# Shaping a nanobody against a Bacillaceae DUF1878 protein

The target is a DUF1878 domain-containing protein from Bacillaceae, and the sequence shown may be one domain of it.

Target: MKQSAMEQRIAELEETVDYLLFRQELLFSNTSIDRVLYEYGIKREQYDRIILLMTDYEESIVEKKSVNHYAFEEAIYGIVPEQAGNHQFAEYLTRVFWENDCCQNVFKELYAMELYSL

The binder is a nanobody of 122 residues, with three binding loops, CDR1 to CDR3, on a framework.

Starting design: QVQLVESGGGVVQAGGSLRLSCAASGSIFNIYSMAWYRQAPGNVRRLVAAIFVGTGLINYEDSVRGRFTISRDNAENTVSLQMNSLKPEDTAIYYCNVLQTRGGISSYKESWGQGTQVTVSS

Numbering runs sequentially along each chain, rather than by an antibody scheme. The target's site is mostly helical, mixing nonpolar residues such as I51 and L52 with charged ones such as R44, D48 and E59. Every structure and binding outcome here is a computer prediction, not a measurement. Each design is made from the best so far, called the working design, and compared with it.

## The CDR2 and CDR3 contacts

Q: What happens when the binder takes F52I, T55N and N59H, all in CDR2?

A: It is predicted to bind far more weakly. Binder F52 lay against target D48, I51 and L52, binder T55 hydrogen-bonded to target D48, and binder N59 touched target L52. The variant cannot be placed reliably, and no single mutation can be blamed.

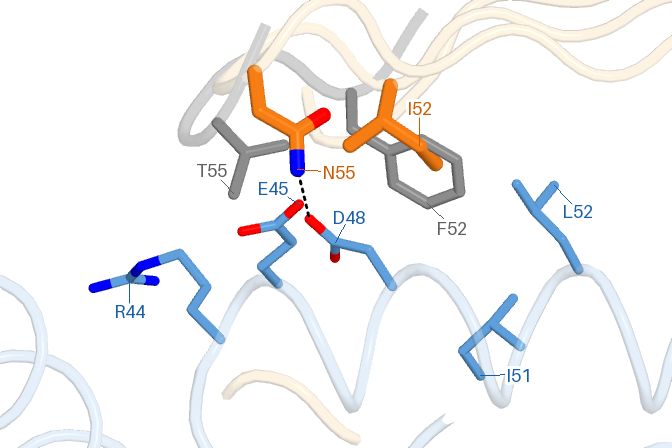
F52I and T55N near target R44, E45, D48, I51 and L52, with old side chains gray, new ones orange and target residues blue. Here and below, any dashes link polar atoms that lie close in one sampled model; the text goes by what most predictions agree on, which may be fewer bonds.

Q: How about L57M in CDR2, with G104L and Y108W in CDR3?

A: The predicted effect is strongly negative. Binder L57 rested on target D48 and R49, while binder G104 grazed target F28 and binder Y108 met target Y47. Added bulk in CDR3 may interfere, but there is no dependable complex to inspect.

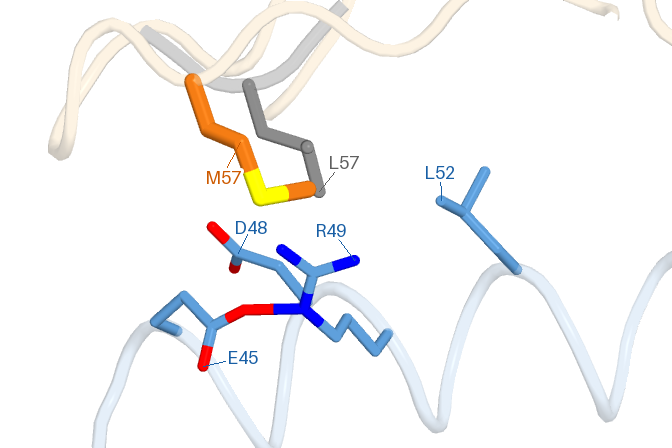
L57M beside target E45, D48, R49 and L52.

Q: What does T55S do in CDR2?

A: The nanobody is predicted to bind more tightly, and this becomes the working design. Serine keeps the hydrogen bond to target D48 and the contact with E45, but leaves R44. Binder I105 also gains contact with target I33. The hydroxyl seems to be the useful part, and shedding threonine's methyl may let the loops settle.

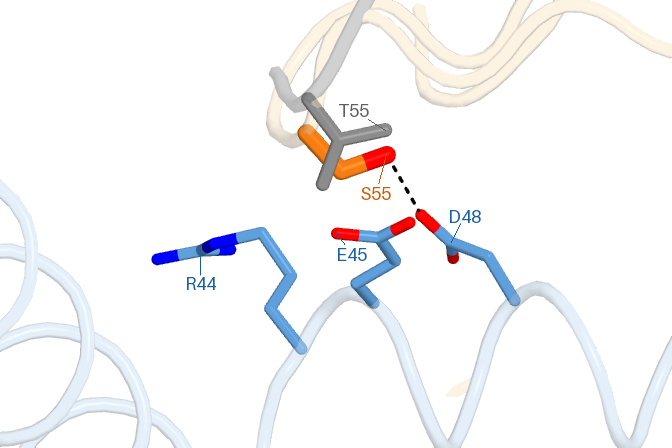
T55S with target R44, E45 and D48.

Q: What follows from I105P, S106G and Y108Q in CDR3?

A: The predicted effect is strongly positive, and all three mutations join T55S in the working design. Binder I105 touched target I33, Y47 and I51; the proline nestles among target F22, L26, L37 and Y47. Position 106 trades a hydrogen bond to target T31 for a backbone bond to target D34, and binder G104 gains a backbone-to-backbone bond with target E25. Position 108 only brushes target C102, before and after. A rigid proline between flexible glycines plausibly fits the loop to this nonpolar patch, though the credit belongs to the set.

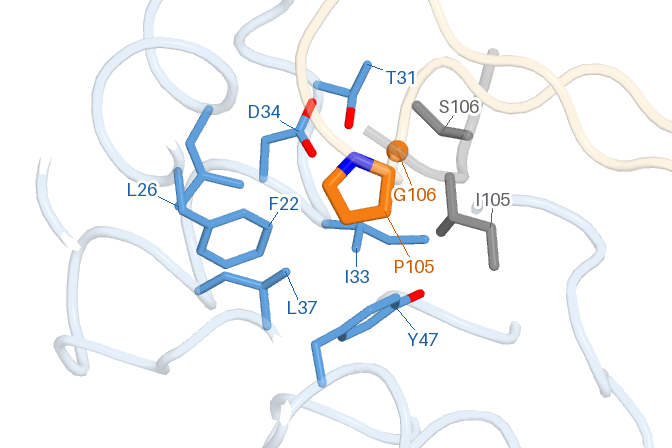
I105P and S106G among target F22, L26, T31, I33, D34, L37 and Y47.

Q: And P105T, in the same loop?

A: This design is predicted to bind more weakly. Threonine hydrogen-bonds to target S29, T31 and D34 and still meets Y47, but abandons F22, L26 and L37. Binder G104 and G106 lose their backbone bonds to target S29 and D34. The new polar contacts apparently cannot repay the lost nonpolar fit and loop geometry.

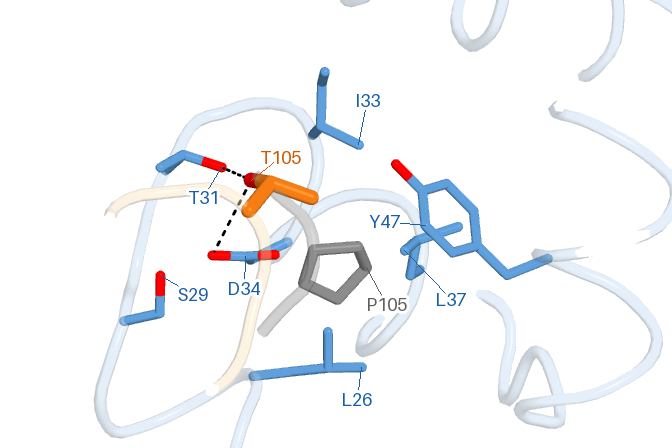
P105T with target L26, S29, T31, I33, D34, L37 and Y47.

Q: Suppose F52K in CDR2 comes with G103R and G104L in CDR3?

A: Much weaker binding is predicted, with no trustworthy arrangement of the pair. Lysine puts a charge where the binder's ring covered target I51 and L52. Binder G103 skirted target E25, F28 and S29, and binder G104 bonded to E25 and S29, so large side chains could crowd that approach.

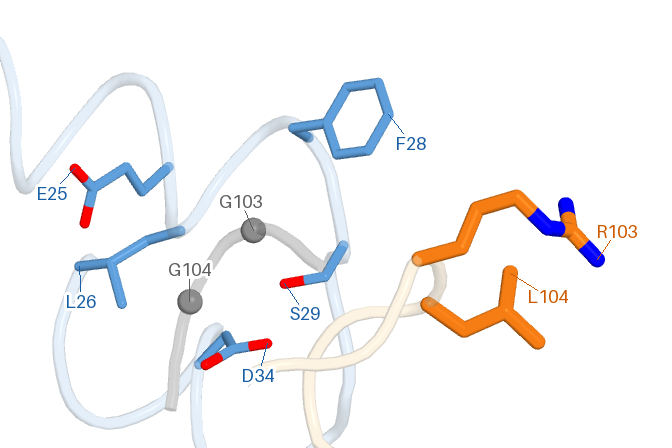
G104L and G103R overlaid on the working design's pose, near target E25, L26, F28, S29 and D34.

Q: What of S55D in CDR2, with R102F and G103P in CDR3?

A: The predicted effect is heavily negative, and the binder's placement is uncertain. Aspartate replaces the hydroxyl that bonded to target D48, probably setting acid against acid. Binder R102 and G103 only skimmed target F28 and S29, but proline could also distort their loop.

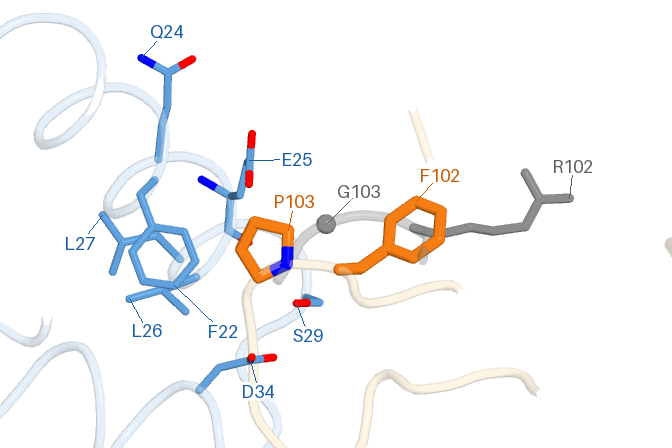
G103P and R102F overlaid on the working design's pose, near target F22, E25, L26, S29 and D34.

## CDR1 and the neighbouring loops

Q: How does the nanobody respond to Y32N in CDR1?

A: It is predicted to bind much more weakly. Tyrosine leaned on target D48 and hydrogen-bonded to it; the shorter asparagine scarcely reaches D48 or I51. Binder L57 and P105 pick up contacts, but P105 leaves target L37 and binder G104 loses its bonds to target E25 and S29. Tyrosine's reach may therefore help position CDR3 too.

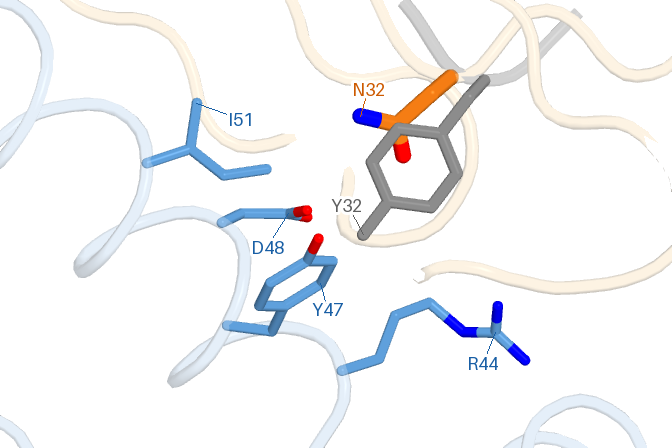
Y32N beside target R44, Y47, D48 and I51.

Q: What if Y32S in CDR1 is combined with P105D and S107D in CDR3?

A: The predicted effect is sharply negative, with no credible docking. Serine is probably too short to keep the tyrosine's bond to target D48. One aspartate replaces the proline in the target's nonpolar patch, and the other replaces a serine lying close to acidic target D34. Any of these could contribute.

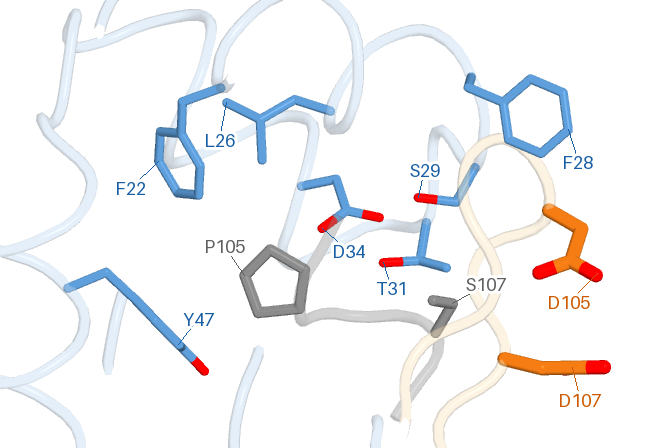
P105D and S107D overlaid on the working design's pose, near target F22, L26, S29, T31, D34 and Y47.

Q: Where do F52N in CDR2 and P105Y and G106L in CDR3 lead?

A: To a binder predicted to bind far more weakly, whose position is unresolved. Asparagine offers target I51 and L52 little nonpolar surface. Tyrosine may overfill the proline's niche by target Y47, and leucine may disturb the backbone bond that binder G106 made to target D34.

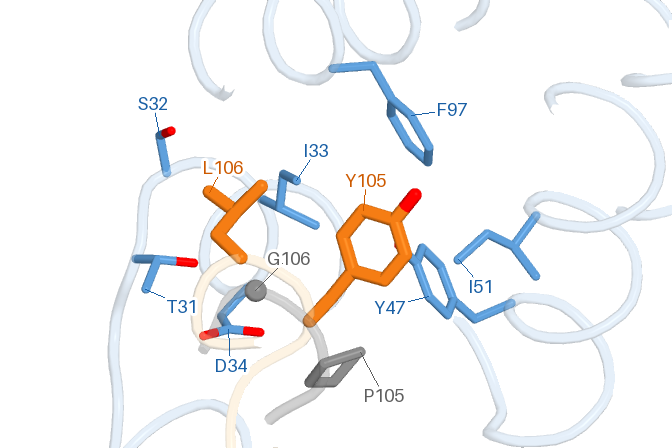
P105Y and G106L overlaid on the working design's pose, near target T31, I33, D34, Y47 and I51.

## Around the CDR2 turn

Q: What does G54D do in CDR2?

A: Its predicted effect is strongly negative. Glycine just brushed target R44; aspartate forms a salt bridge with it, but the binder shifts and the new acid sits near target E25. Binder R46, S55 and G104 lose contacts with target E63, E45 and E25, respectively. A salt bridge seems a poor trade for a disturbed interface.

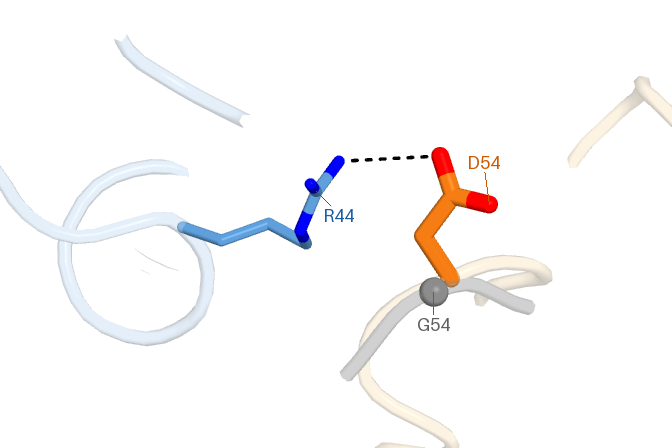
G54D with target R44.

Q: How does F52S fare alone in CDR2?

A: The design is predicted to bind far more weakly, and no reliable complex emerges. This mutation suffices without any others, probably because a small polar serine cannot cover target D48, I51 and L52 as the ring did.

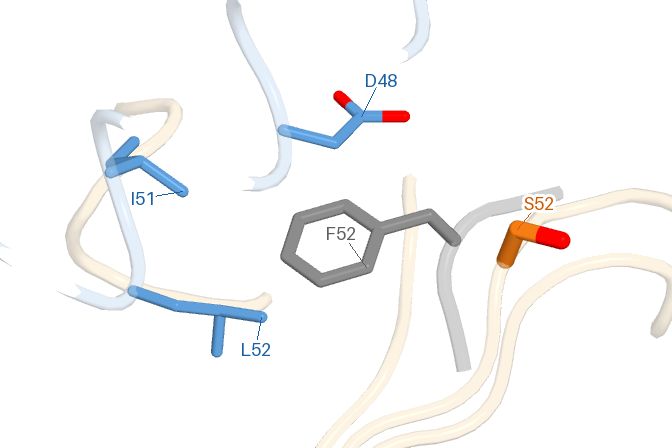
F52S overlaid on the working design's pose, with target D48, I51 and L52.

Q: And F52H at the same position?

A: Here too the predicted effect is strongly negative, and the binding geometry is unclear. Histidine is aromatic, but smaller and more polar than phenylalanine. Target I51 and L52 appear to need a nonpolar partner, beyond simply a flat ring.

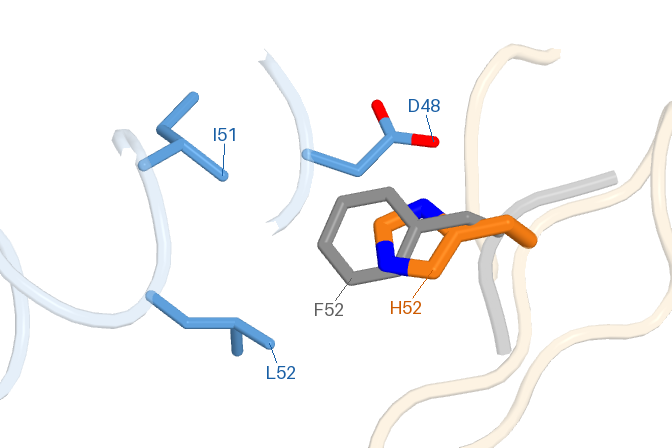
F52H overlaid on the working design's pose, with target D48, I51 and L52.

## The CDR3 tip and the CDR2 flank

Q: What comes of G104E, P105G and S107Y in CDR3?

A: Far weaker binding is predicted. The binder moves, and none of the new residues holds a lasting contact: the bonds to target E25 and S29 go, as does the proline's nonpolar fit. Binder Y32 and G106 lose their bonds to target D48 and D34. Binder R102 gains salt bridges to target E25 and D34, and binder L99 reaches target I51, apparently without compensating.

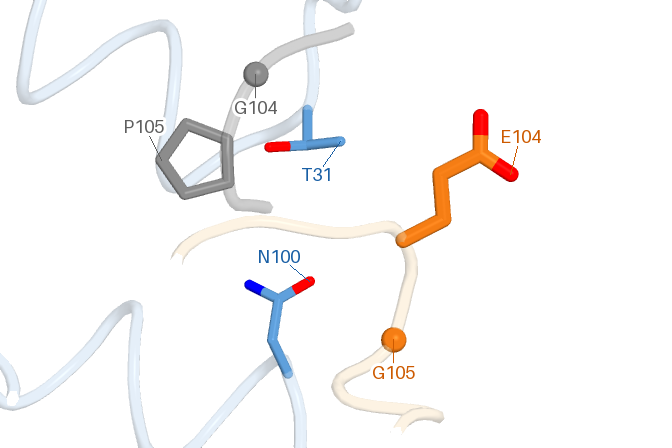
P105G and G104E near target T31 and N100, with the earlier binder laid onto the new pose.

Q: What does L57M do by itself in CDR2?

A: Predicted binding is essentially unchanged, so the working design keeps leucine. Methionine, similarly nonpolar, retains the contacts with target D48 and R49 and adds E45. This suggests that the earlier loss with L57M, G104L and Y108W owed more to the CDR3 mutations.

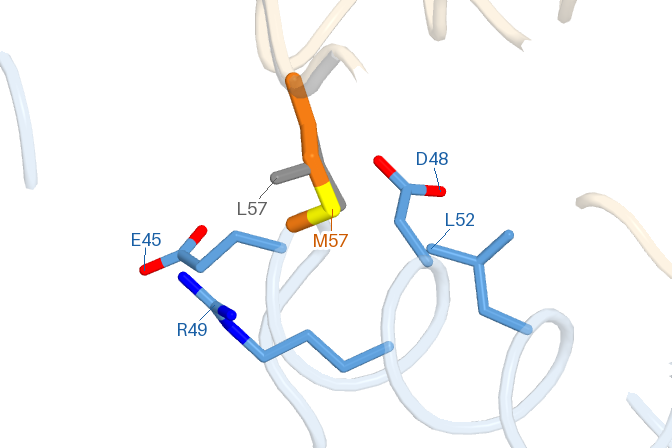
L57M with target E45, D48, R49 and L52.

Q: What about F52Y in CDR2, with R102Y and P105T in CDR3?

A: The predicted effect is severely negative, leaving no convincing bound structure. P105T already hurt alone, when it left target F22, L26 and L37. The tyrosines add a hydroxyl near target I51 and L52 and replace an arginine grazing target F28 and S29, but their separate effects are unknown.

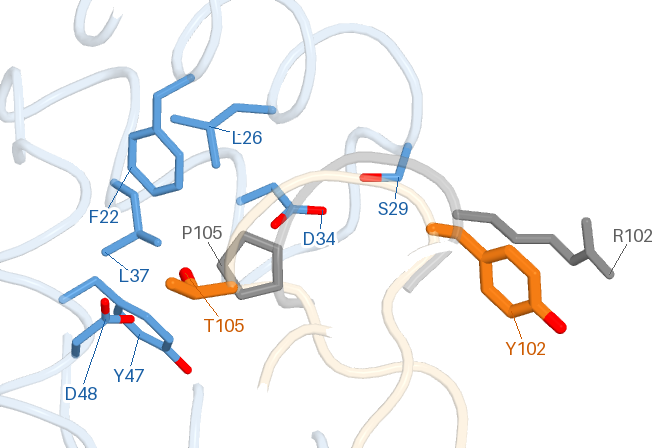
P105T and R102Y overlaid on the working design's pose, near target F22, L26, S29, D34, L37 and Y47.

Q: How do Y32F in CDR1 and F52D and L57P in CDR2 work out?

A: The variant is predicted to bind much more weakly and cannot be docked with confidence. All three original residues touched target D48. The mutations remove a hydrogen-bonding hydroxyl, put an acid beside that acid and constrain the CDR2 backbone, each a plausible cost.

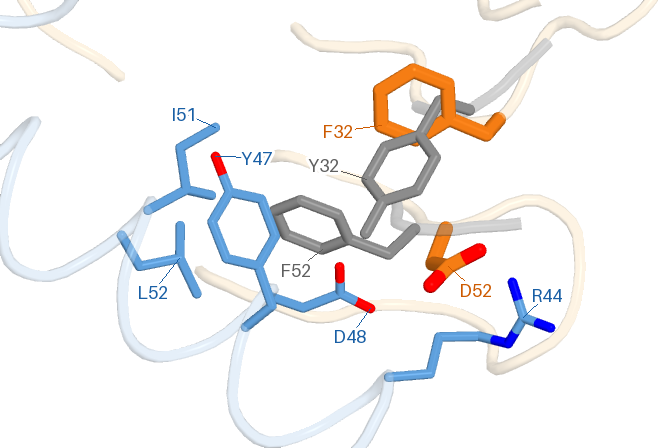
F52D and Y32F overlaid on the working design's pose, near target R44, Y47, D48, I51 and L52.

Q: What happens with G54N in CDR2?

A: The predicted effect is strongly negative. Where glycine grazed target R44, asparagine meets target D56 and Y57, bonding to D56 through the backbone. Framework R46 of the binder loses its salt bridges to target D56 and E59 and its contact with E63. Since both aspartate and neutral asparagine do badly, the turn may need glycine's small size or backbone freedom.

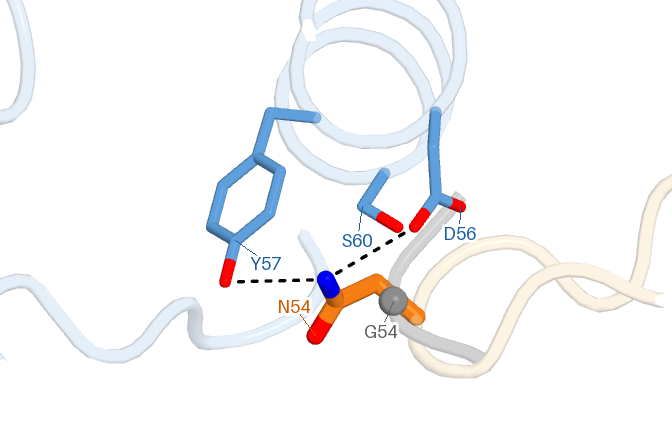
G54N near target D56, Y57 and S60, with the earlier binder laid onto the new pose.

## What the target wants

The best design carries T55S, I105P, S106G and Y108Q. It is predicted to bind far more tightly than the starting design, with a confidently modelled interface.

Final design: QVQLVESGGGVVQAGGSLRLSCAASGSIFNIYSMAWYRQAPGNVRRLVAAIFVGSGLINYEDSVRGRFTISRDNAENTVSLQMNSLKPEDTAIYYCNVLQTRGGPGSQKESWGQGTQVTVSS

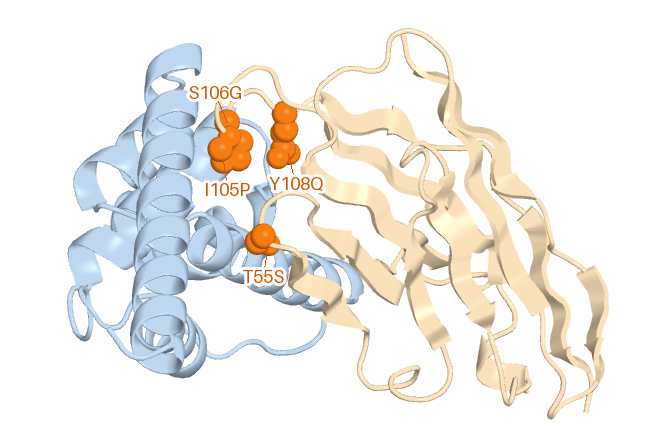
The whole final complex, target pale blue and binder pale orange, with side chains that differ from the start as orange spheres.

Around target D48, the predictions favor hydrogen-bonding hydroxyls: a long tyrosine at binder position 32 and a small serine at 55. They favor phenylalanine at binder 52 over target I51 and L52, glycine at binder 54, and either leucine or methionine at binder 57.

In CDR3 they favor proline at 105 against target F22, L26, L37 and Y47, flanked by glycines whose backbones bond to target E25, S29 and D34. The framework contributes too, although its contacts at binder V44, R46 and L47 go unmutated: V44 meets target V62 and E63, L47 bonds to target E59, and R46 pairs with target D56, E59 and E63.

The predictions argue against small or polar replacements for binder F52, shortening binder Y32, adding a side chain at binder G54 and, less certainly, putting bulk on the CDR3 glycines. They also disfavor new hydrogen bonds or salt bridges that come at the expense of the existing fit.